User: How does this starting nanobody sit on its target, the Clostridium flagellar protein FliT?

Target: MELKEYLYEYKGLTLDIMERANEDGNIEYLLIEREQILNKIKASNFEQSEFEMFCNELKLVELEKEVNLVIKKEIISSKNKMEKLKKVHSASMKYSAIGYVPSRFNKQM

Starting binder: QVQLVESGGALVQPGGSLRLSCAASGFGSNIDLMRWYRQAPGKEREWVAAILIKIDVTTYEDSVKGRFTISRDDARNTVYLQMNSLKPEDTAVYYCAARTWDPVLDDDYTGFYYHWGQGTQVTVSS

Structure prediction before any mutation:
Amino acid sequence: MELKEYLYEYKGLTLDIMERANEDGNIEYLLIEREQILNKIKASNFEQSEFEMFCNELKLVELEKEVNLVIKKEIISSKNKMEKLKKVHSASMKYSAIGYVPSRFNKQM
Amino acid sequence: QVQLVESGGALVQPGGSLRLSCAASGFGSNIDLMRWYRQAPGKEREWVAAILIKIDVTTYEDSVKGRFTISRDDARNTVYLQMNSLKPEDTAVYYCAARTWDPVLDDDYTGFYYHWGQGTQVTVSS
């Protein structure tokens, strides 16, 4: 199933962010890759109920909350990375579990 | 059993071109992304490009956009990095990496594995 596979890939990248932040802080490329998955989901116009079902099955809402704290910590701890990470993080959060859109899926967490 | 083998690294002049290959064996059909990284002497390994196989999308690090192209040959289970307009700062060992996933093993951390090749040397020098 395409949507579940996309959300699995997103979950894998989210777990990678948790790991890389703890190791070397190199997370920007992972955020870029997550953004591409979110763009693909948006362009594919999946049903909101299907999106919510797989997000719940994969426990993505809880994971996204955890990773956002980790990303914010990395932004604070890196002077030269701060502006790039903020831009990529802001784009990712627009399409994450709190803001999945098309218009019929536009909800806050 | 699972193996990535890079090839195609060489010495080239500035402005030249190279194509790197990364042959994957032992993976079956569970690879969900492949990436190229590079590591110059005395520097940290850095990401260069990725192909996200499930969504059929390529992404690139800013300094290589427009010069490098990642592509995949599914029939040969091989990923390529076409490198054009090479510069001395592209000199590095280039590594291929693949991620596999298994949705049956979906807990917090056991469904995803990374695999790395041994690297291939690219030298850009006049």
């Amino acid at each position: 199933m395409e949507l579940k596979e996309y959300l699995y890939e997103y979950k894998g990248l989210t777990l990678d962010i948790m790991e890389r932040a703890n190791e070397d802080g190199n997370i920007e490329y992972l955020l870029i890759e997550r953004e591409q998955i979110l763009n693909k989901i948006k362009a594919s116009n999946f049903e909101q109920s299907e999106f919510e079902m797989f997000c719940n099955e994969l426990k993505l809402v809880e994971l996204e909350k955890e990773v956002n704290l980790v990303i914010k910590k990395e932004i604070i701890s890196s002077k030269n990375k701060m502006e790039k990470l903020k831009k990529v993080h802001s784009a990712s959060m627009k399409y994450s579990a709190i803001g999945y859109v098309p218009s019929r899926f536009n909800k806050q967490m | 059993q699972v193996q990535l083998v890079e090839s195609g690294g060489a010495l080239v002049q500035p402005g030249g071109s190279l194509r790197l290959s990364c042959a994957a064996s032992g993976f079956g059909s569970n690879i969900d992304l492949m990436r190229w990284y590079r590591q110059a002497p005395g520097k940290e390994r850095e990401w260069v490009a990725a192909i996200l196989i499930k969504i059929d999308v390529t992404t690139y690090e800013d300094s290589v956009k427009g010069r490098f192209t990642i592509s995949r040959d599914d029939a040969r289970n091989t990923v390529y990095l076409q490198m054009n307009s090479l510069k001395p700062e592209d000199t590095a060992v280039y590594y291929c990496a693949a991620r596999t996933w298994d949705p049956v093993l979906d807990d917090d951390y056991t469904g995803f594995y990374y695999h790395w090749g041994q690297g291939t040397q690219v030298t850009v020098s006049s």

Advisor: It lies across FliT's helices. The binder's CDR2 loop rests Leu52 and Ile55 against target Ile37, while CDR3 covers target Tyr8, Gly12 and Leu15. The surface is acidic, and binder Arg35 and Arg99 form salt bridges with target Glu33 and Asp16, respectively. All structures and binding outcomes here are computed, not measured.

User: Do the binder swaps Thr59→Ser/Pro103→Met cost us any predicted binding?

Advisor: No, predicted binding improves, and both carry forward. In CDR2, Thr59 leans on target Ile32, whereas the smaller serine meets target Glu33. In CDR3, Met103 keeps proline's contact with target Tyr8 and adds a backbone hydrogen bond to it. This round alone cannot divide the credit.

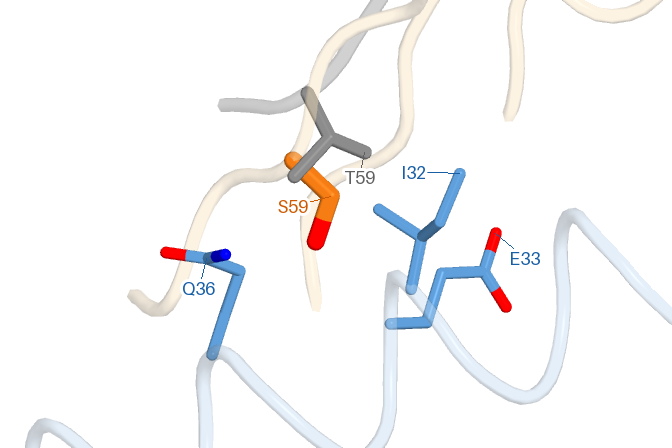
Thr59→Ser beside target Ile32, Glu33 and Gln36, with the old side chain gray, the new one orange and target residues blue. Only one of the repeated predictions is pictured each time, with dashes for its possible hydrogen bonds; only those that persist from model to model count as bonds in the text.

User: What is the expected outcome of Val57→Thr/Phe112→Arg?

Advisor: Probably improved binding, making this the best design so far. Thr57, like valine, touches target Gln36 and Lys40. At CDR3 position 112, arginine gives up phenylalanine's contact with target Gly12, keeps target Leu15 and forms salt bridges with target Asp16 and Glu19. That charge pairing plausibly helps, though threonine may contribute too.

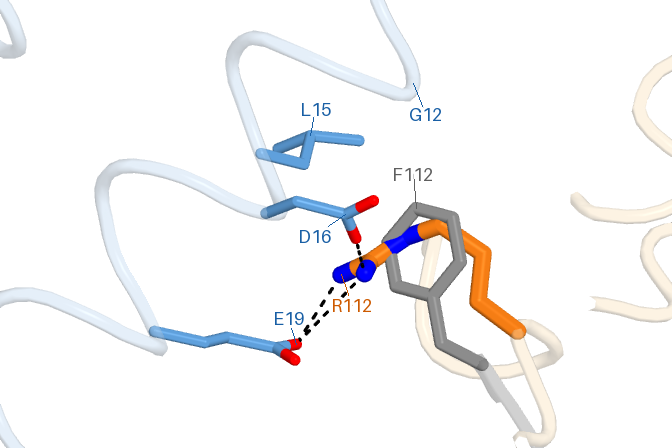
Phe112→Arg with target Gly12, Leu15, Asp16 and Glu19.

User: Is Tyr109→Asp/Arg112→Phe an improvement over the best design so far?

Advisor: No, it's a predicted step backward. In CDR3, Tyr109 rests on target Leu15, which aspartate only grazes. Phe112 lies against target Tyr8, Gly12 and Leu15 but cannot make arginine's salt bridges. Either loss could matter.

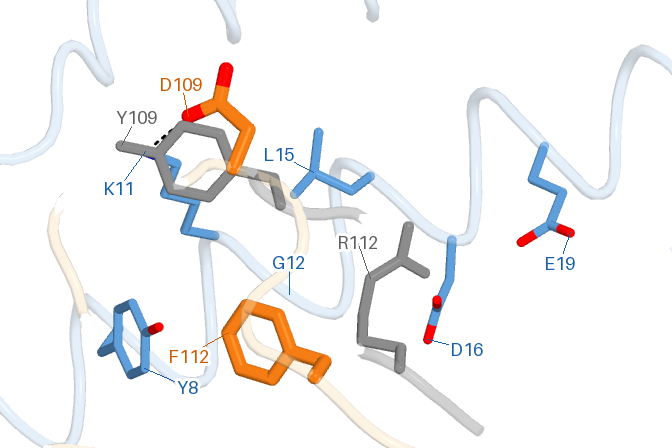
Tyr109→Asp/Arg112→Phe with target Tyr8, Leu15, Asp16 and Glu19.

User: Does Asp56→Thr/Ser59→Thr reduce the modelled affinity?

Advisor: Yes, modelled affinity falls sharply. Binder position 56 loses its backbone hydrogen bond to target Lys40. Thr59 trades target Glu33 for Ile32 and Gln36, and the binder's framework Trp47 loses hold of target Ile32 and Glu33. The extra methyl at 59 may disturb that corner.

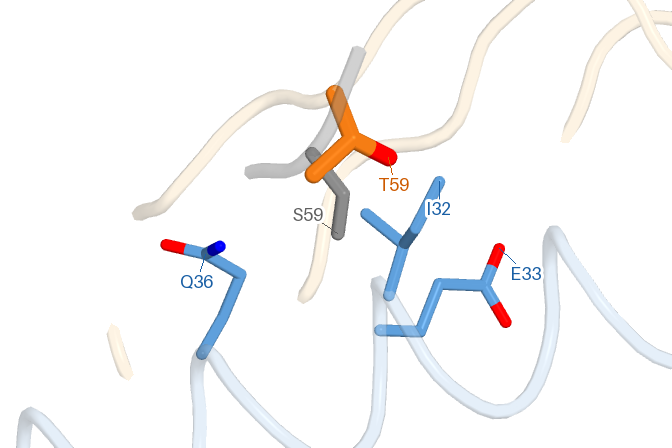
Ser59→Thr with target Ile32, Glu33 and Gln36.

User: Does Ile55→Glu/Tyr109→Ser cost us anything?

Advisor: Yes, much predicted binding is lost. Binder Ile55 nestles among target Met1, Glu5, Tyr6, Glu9 and Ile37. Glutamate still touches target Tyr6 but brings negative charge near both target glutamates, probably repelling them. Ser109 also loses tyrosine's contact with target Leu15.

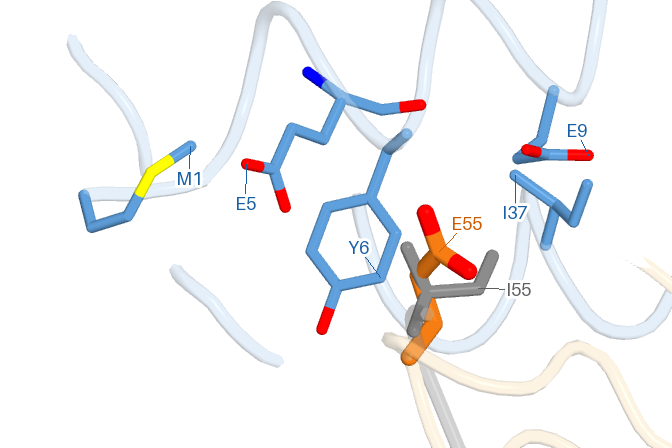
Ile55→Glu with target Glu5, Tyr6, Glu9 and Ile37.

User: What should we expect from Ile55→Tyr/Tyr114→Lys?

Advisor: Much weaker binding is expected. No reliable bound arrangement emerges, so the new contacts are unknown. Tyrosine may be too bulky for Ile55's niche, and lysine removes the CDR3 ring that rests on target Asp16 and hydrogen-bonds to it.

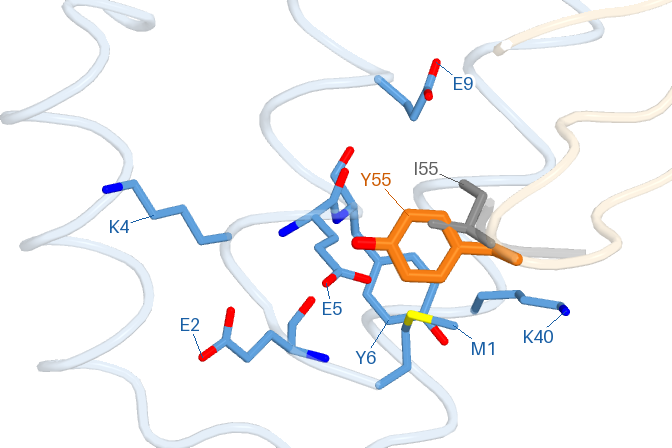
Ile55→Tyr overlaid on the earlier pose, near target Met1, Glu5, Tyr6 and Glu9.

User: Does Thr57→Ile/Arg112→Phe improve on the best design so far?

Advisor: No, it's predicted to be far worse. Ile57 reaches additional target residues, Tyr6 and Ile37, but binder Ile55 and Asp56 lose their backbone hydrogen bonds to target Lys40. Phe112 touches target Gly12 and forfeits the salt bridges. Added hydrophobic contact apparently cannot replace these polar links.

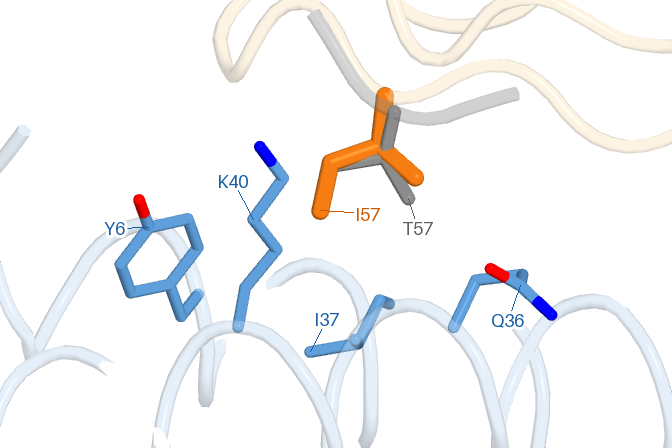
Thr57→Ile with target Tyr6, Gln36, Ile37 and Lys40.

User: Does Thr58→Leu/Arg112→Glu lower the computed affinity?

Advisor: Yes, computed affinity drops, and the binder shifts. Thr58 only brushes target Gln36, and leucine finds no lasting contact. Glu112 scarcely reaches target Glu19, placing an acid where arginine pairs with acids. Charge reversal is the likelier cause, though it is not isolated.

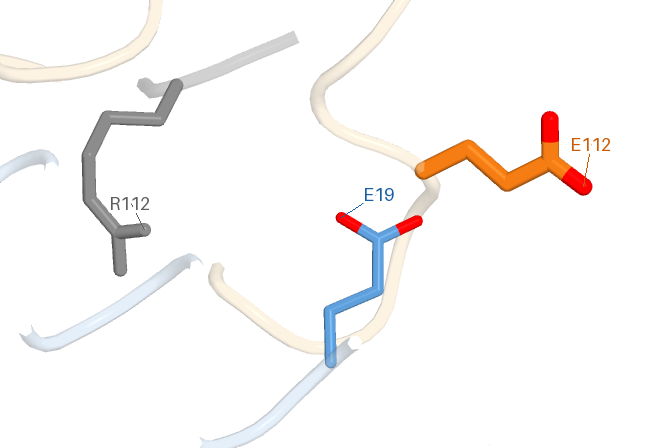
Arg112→Glu near target Glu19, with the old binder overlaid on the new pose.

User: Is there a cost to Arg35→Met/Ile55→Trp?

Advisor: Yes, a large predicted loss, with no dependable placement on FliT. In CDR1, Arg35 lies against target Tyr29 and pairs with target Glu33, a salt bridge neutral methionine cannot make. Tryptophan may also overfill Ile55's space.

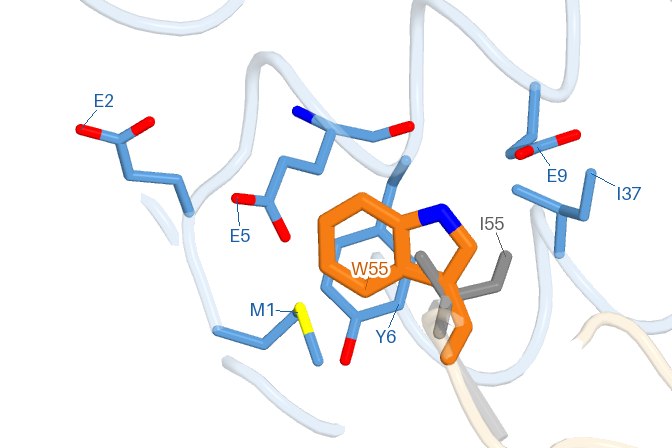
Ile55→Trp overlaid on the earlier pose, near target Glu5, Tyr6, Glu9 and Ile37.

User: What is the expected result of Asp32→Glu/Tyr114→Met?

Advisor: Probably diminished binding, in a shifted pose. In CDR1, Asp32 sits against target Glu9, which Glu32 hardly touches. Met114 lacks tyrosine's hydroxyl and loses target Asp16, while binder Trp47 parts from target Ile32 and Glu33. Either swap could be responsible.

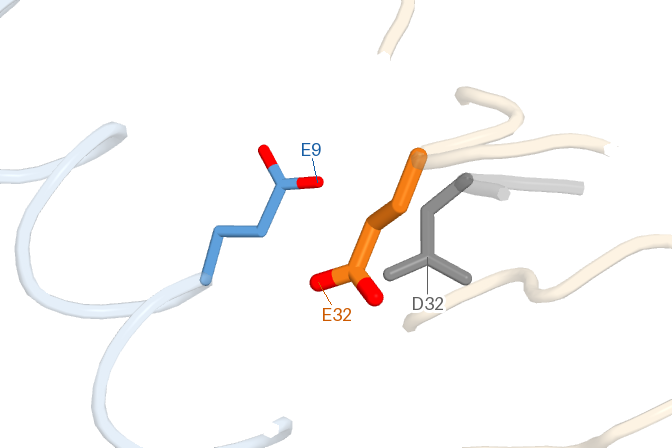
Asp32→Glu beside target Glu9.

User: Is Met103→Pro alone an improvement?

Advisor: Yes, a predicted improvement, and it becomes the best design so far. Both side chains touch target Tyr8, but with proline, binder Val104 joins in. Proline's rigid ring may hold CDR3 in a suitable shape. This also suggests that Ser59 drives the first round's gain.

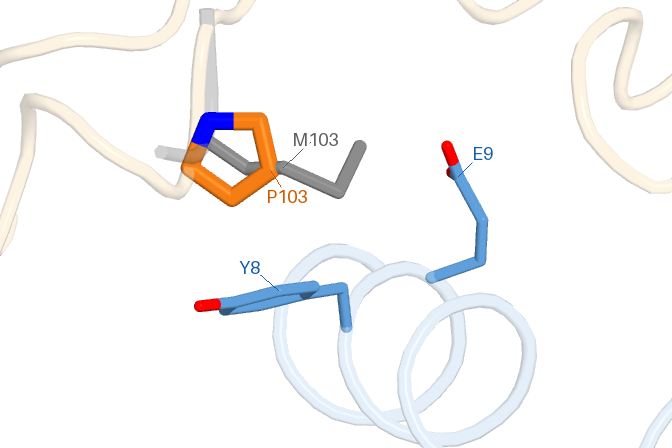
Met103→Pro with target Tyr8 and Glu9.

User: Does Thr57→Trp/Trp101→Val reduce predicted affinity?

Advisor: Yes, predicted affinity drops greatly, and the binder's position becomes uncertain. Tryptophan may crowd the spot where Thr57 meets target Gln36 and Lys40. In CDR3, valine removes the broad ring that covers target Tyr8 and Gly12.

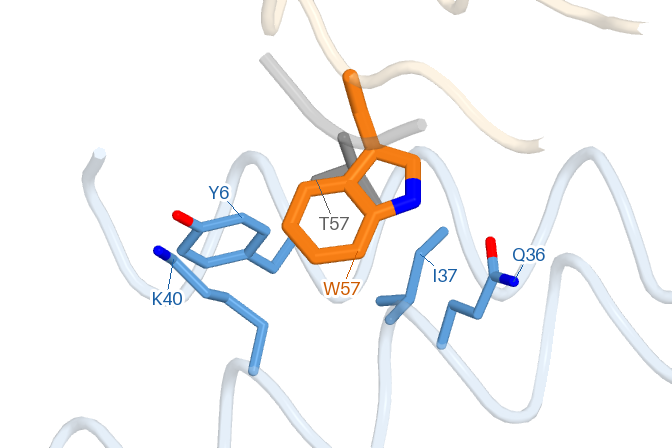
Thr57→Trp with target Tyr6, Gln36, Ile37 and Lys40.

User: Does Leu52→Glu/Ser59→Thr cost any binding?

Advisor: Yes, the modelled loss is large. Leu52 lies against target Glu9 and Ile37. Glutamate loses the latter and sits near target Glu9 and Glu33, where repulsion is likely. Thr59 adds contact with target Ile32, but may share the blame.

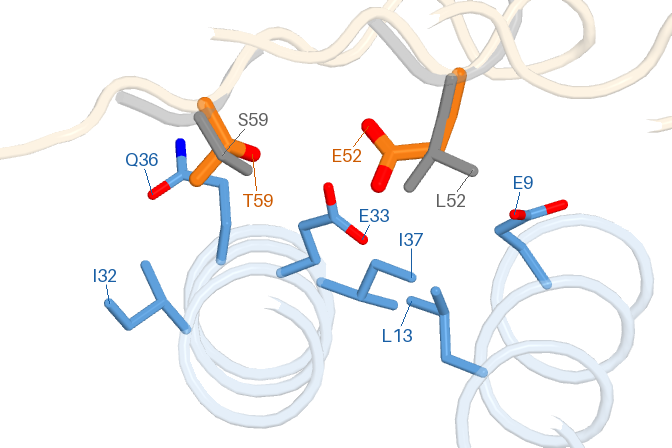
Leu52→Glu/Ser59→Thr with target Glu9, Ile32, Glu33 and Ile37.

User: What is the expected outcome of Arg35→His/Tyr114→Arg?

Advisor: Greatly diminished binding is expected, with no trustworthy complex to inspect. Histidine is shorter and mostly neutral, so it probably cannot bridge to target Glu33. Arg114 could in principle pair with target Asp16, but lacks the ring that tyrosine lays against it.

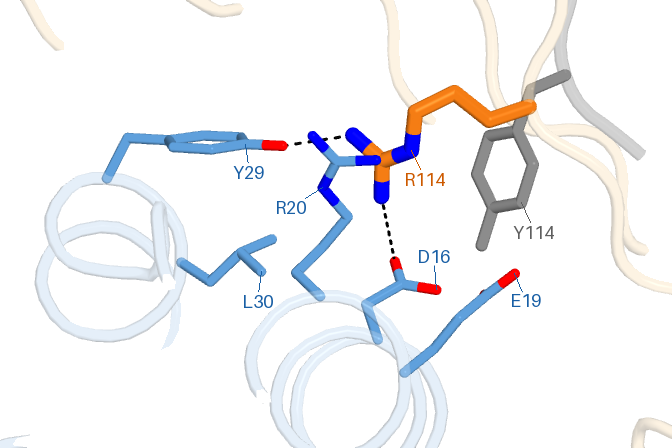
Tyr114→Arg with target Asp16, Glu19, Arg20 and Tyr29.

User: Is Asp32→Glu by itself an improvement over the best design so far?

Advisor: No, it's a computed step backward. Both acids sit near target Glu9, but the longer one loses aspartate's snug contact. Binder Pro103 and Val104 also leave target Tyr8, and Tyr114 no longer rests on target Asp16. With charge unchanged, the extra length probably disturbs the fit.

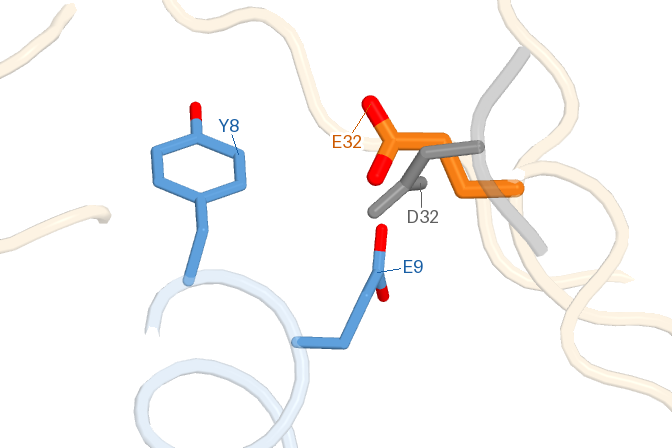
Asp32→Glu with target Tyr8 and Glu9.

User: Does Ile55→Trp/Ser59→Arg lower the predicted affinity?

Advisor: Yes, predicted affinity falls steeply, and no convincing bound structure appears. Both swaps add bulk, one where Ile55 meets target Tyr6 and Ile37, the other where Ser59 meets target Glu33. Crowding at either is plausible.

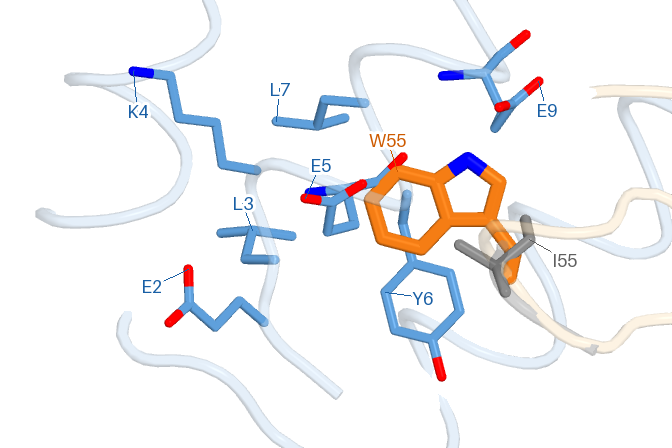
Ile55→Trp overlaid on the earlier pose, near target Glu5, Tyr6 and Glu9.

User: Which design is best overall?

Advisor: The one from the Met103→Pro round. It differs from the start by Val57→Thr/Thr59→Ser/Phe112→Arg and is predicted to bind far better, with a confidently modelled interface.

Final binder: QVQLVESGGALVQPGGSLRLSCAASGFGSNIDLMRWYRQAPGKEREWVAAILIKIDTTSYEDSVKGRFTISRDDARNTVYLQMNSLKPEDTAVYYCAARTWDPVLDDDYTGRYYHWGQGTQVTVSS

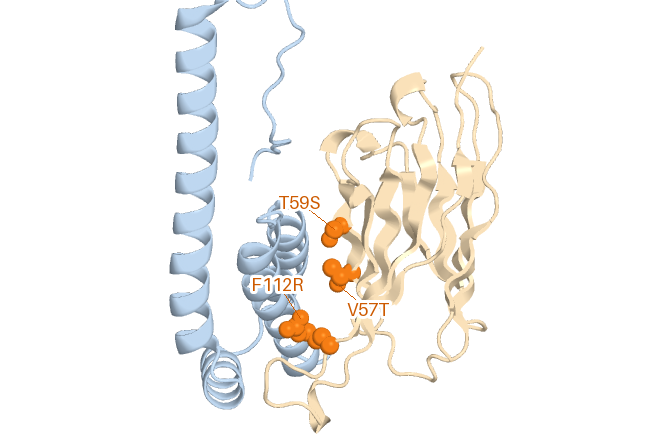
The final complex, target pale blue and binder pale orange, with binder Thr57, Ser59 and Arg112 as orange spheres.

User: What does this target want from a binder?

Advisor: The predictions favor arginines facing its acids: binder Arg35 at target Glu33, Arg99 at target Glu9 and Asp16, and Arg112 at target Asp16 and Glu19. In CDR2 they favor medium aliphatic side chains at 52 and 55, against target Ile37, and small polar ones at 57 and 59. The binder's aromatic Trp47, Trp101, Tyr109 and Tyr114 cover the helices, while single swaps support proline over methionine at 103 and aspartate over glutamate at 32.

They argue against acids at binder positions 52, 55 and 112, large rings at 55 and 57, and extra bulk at 59, though these warnings all rest on paired swaps.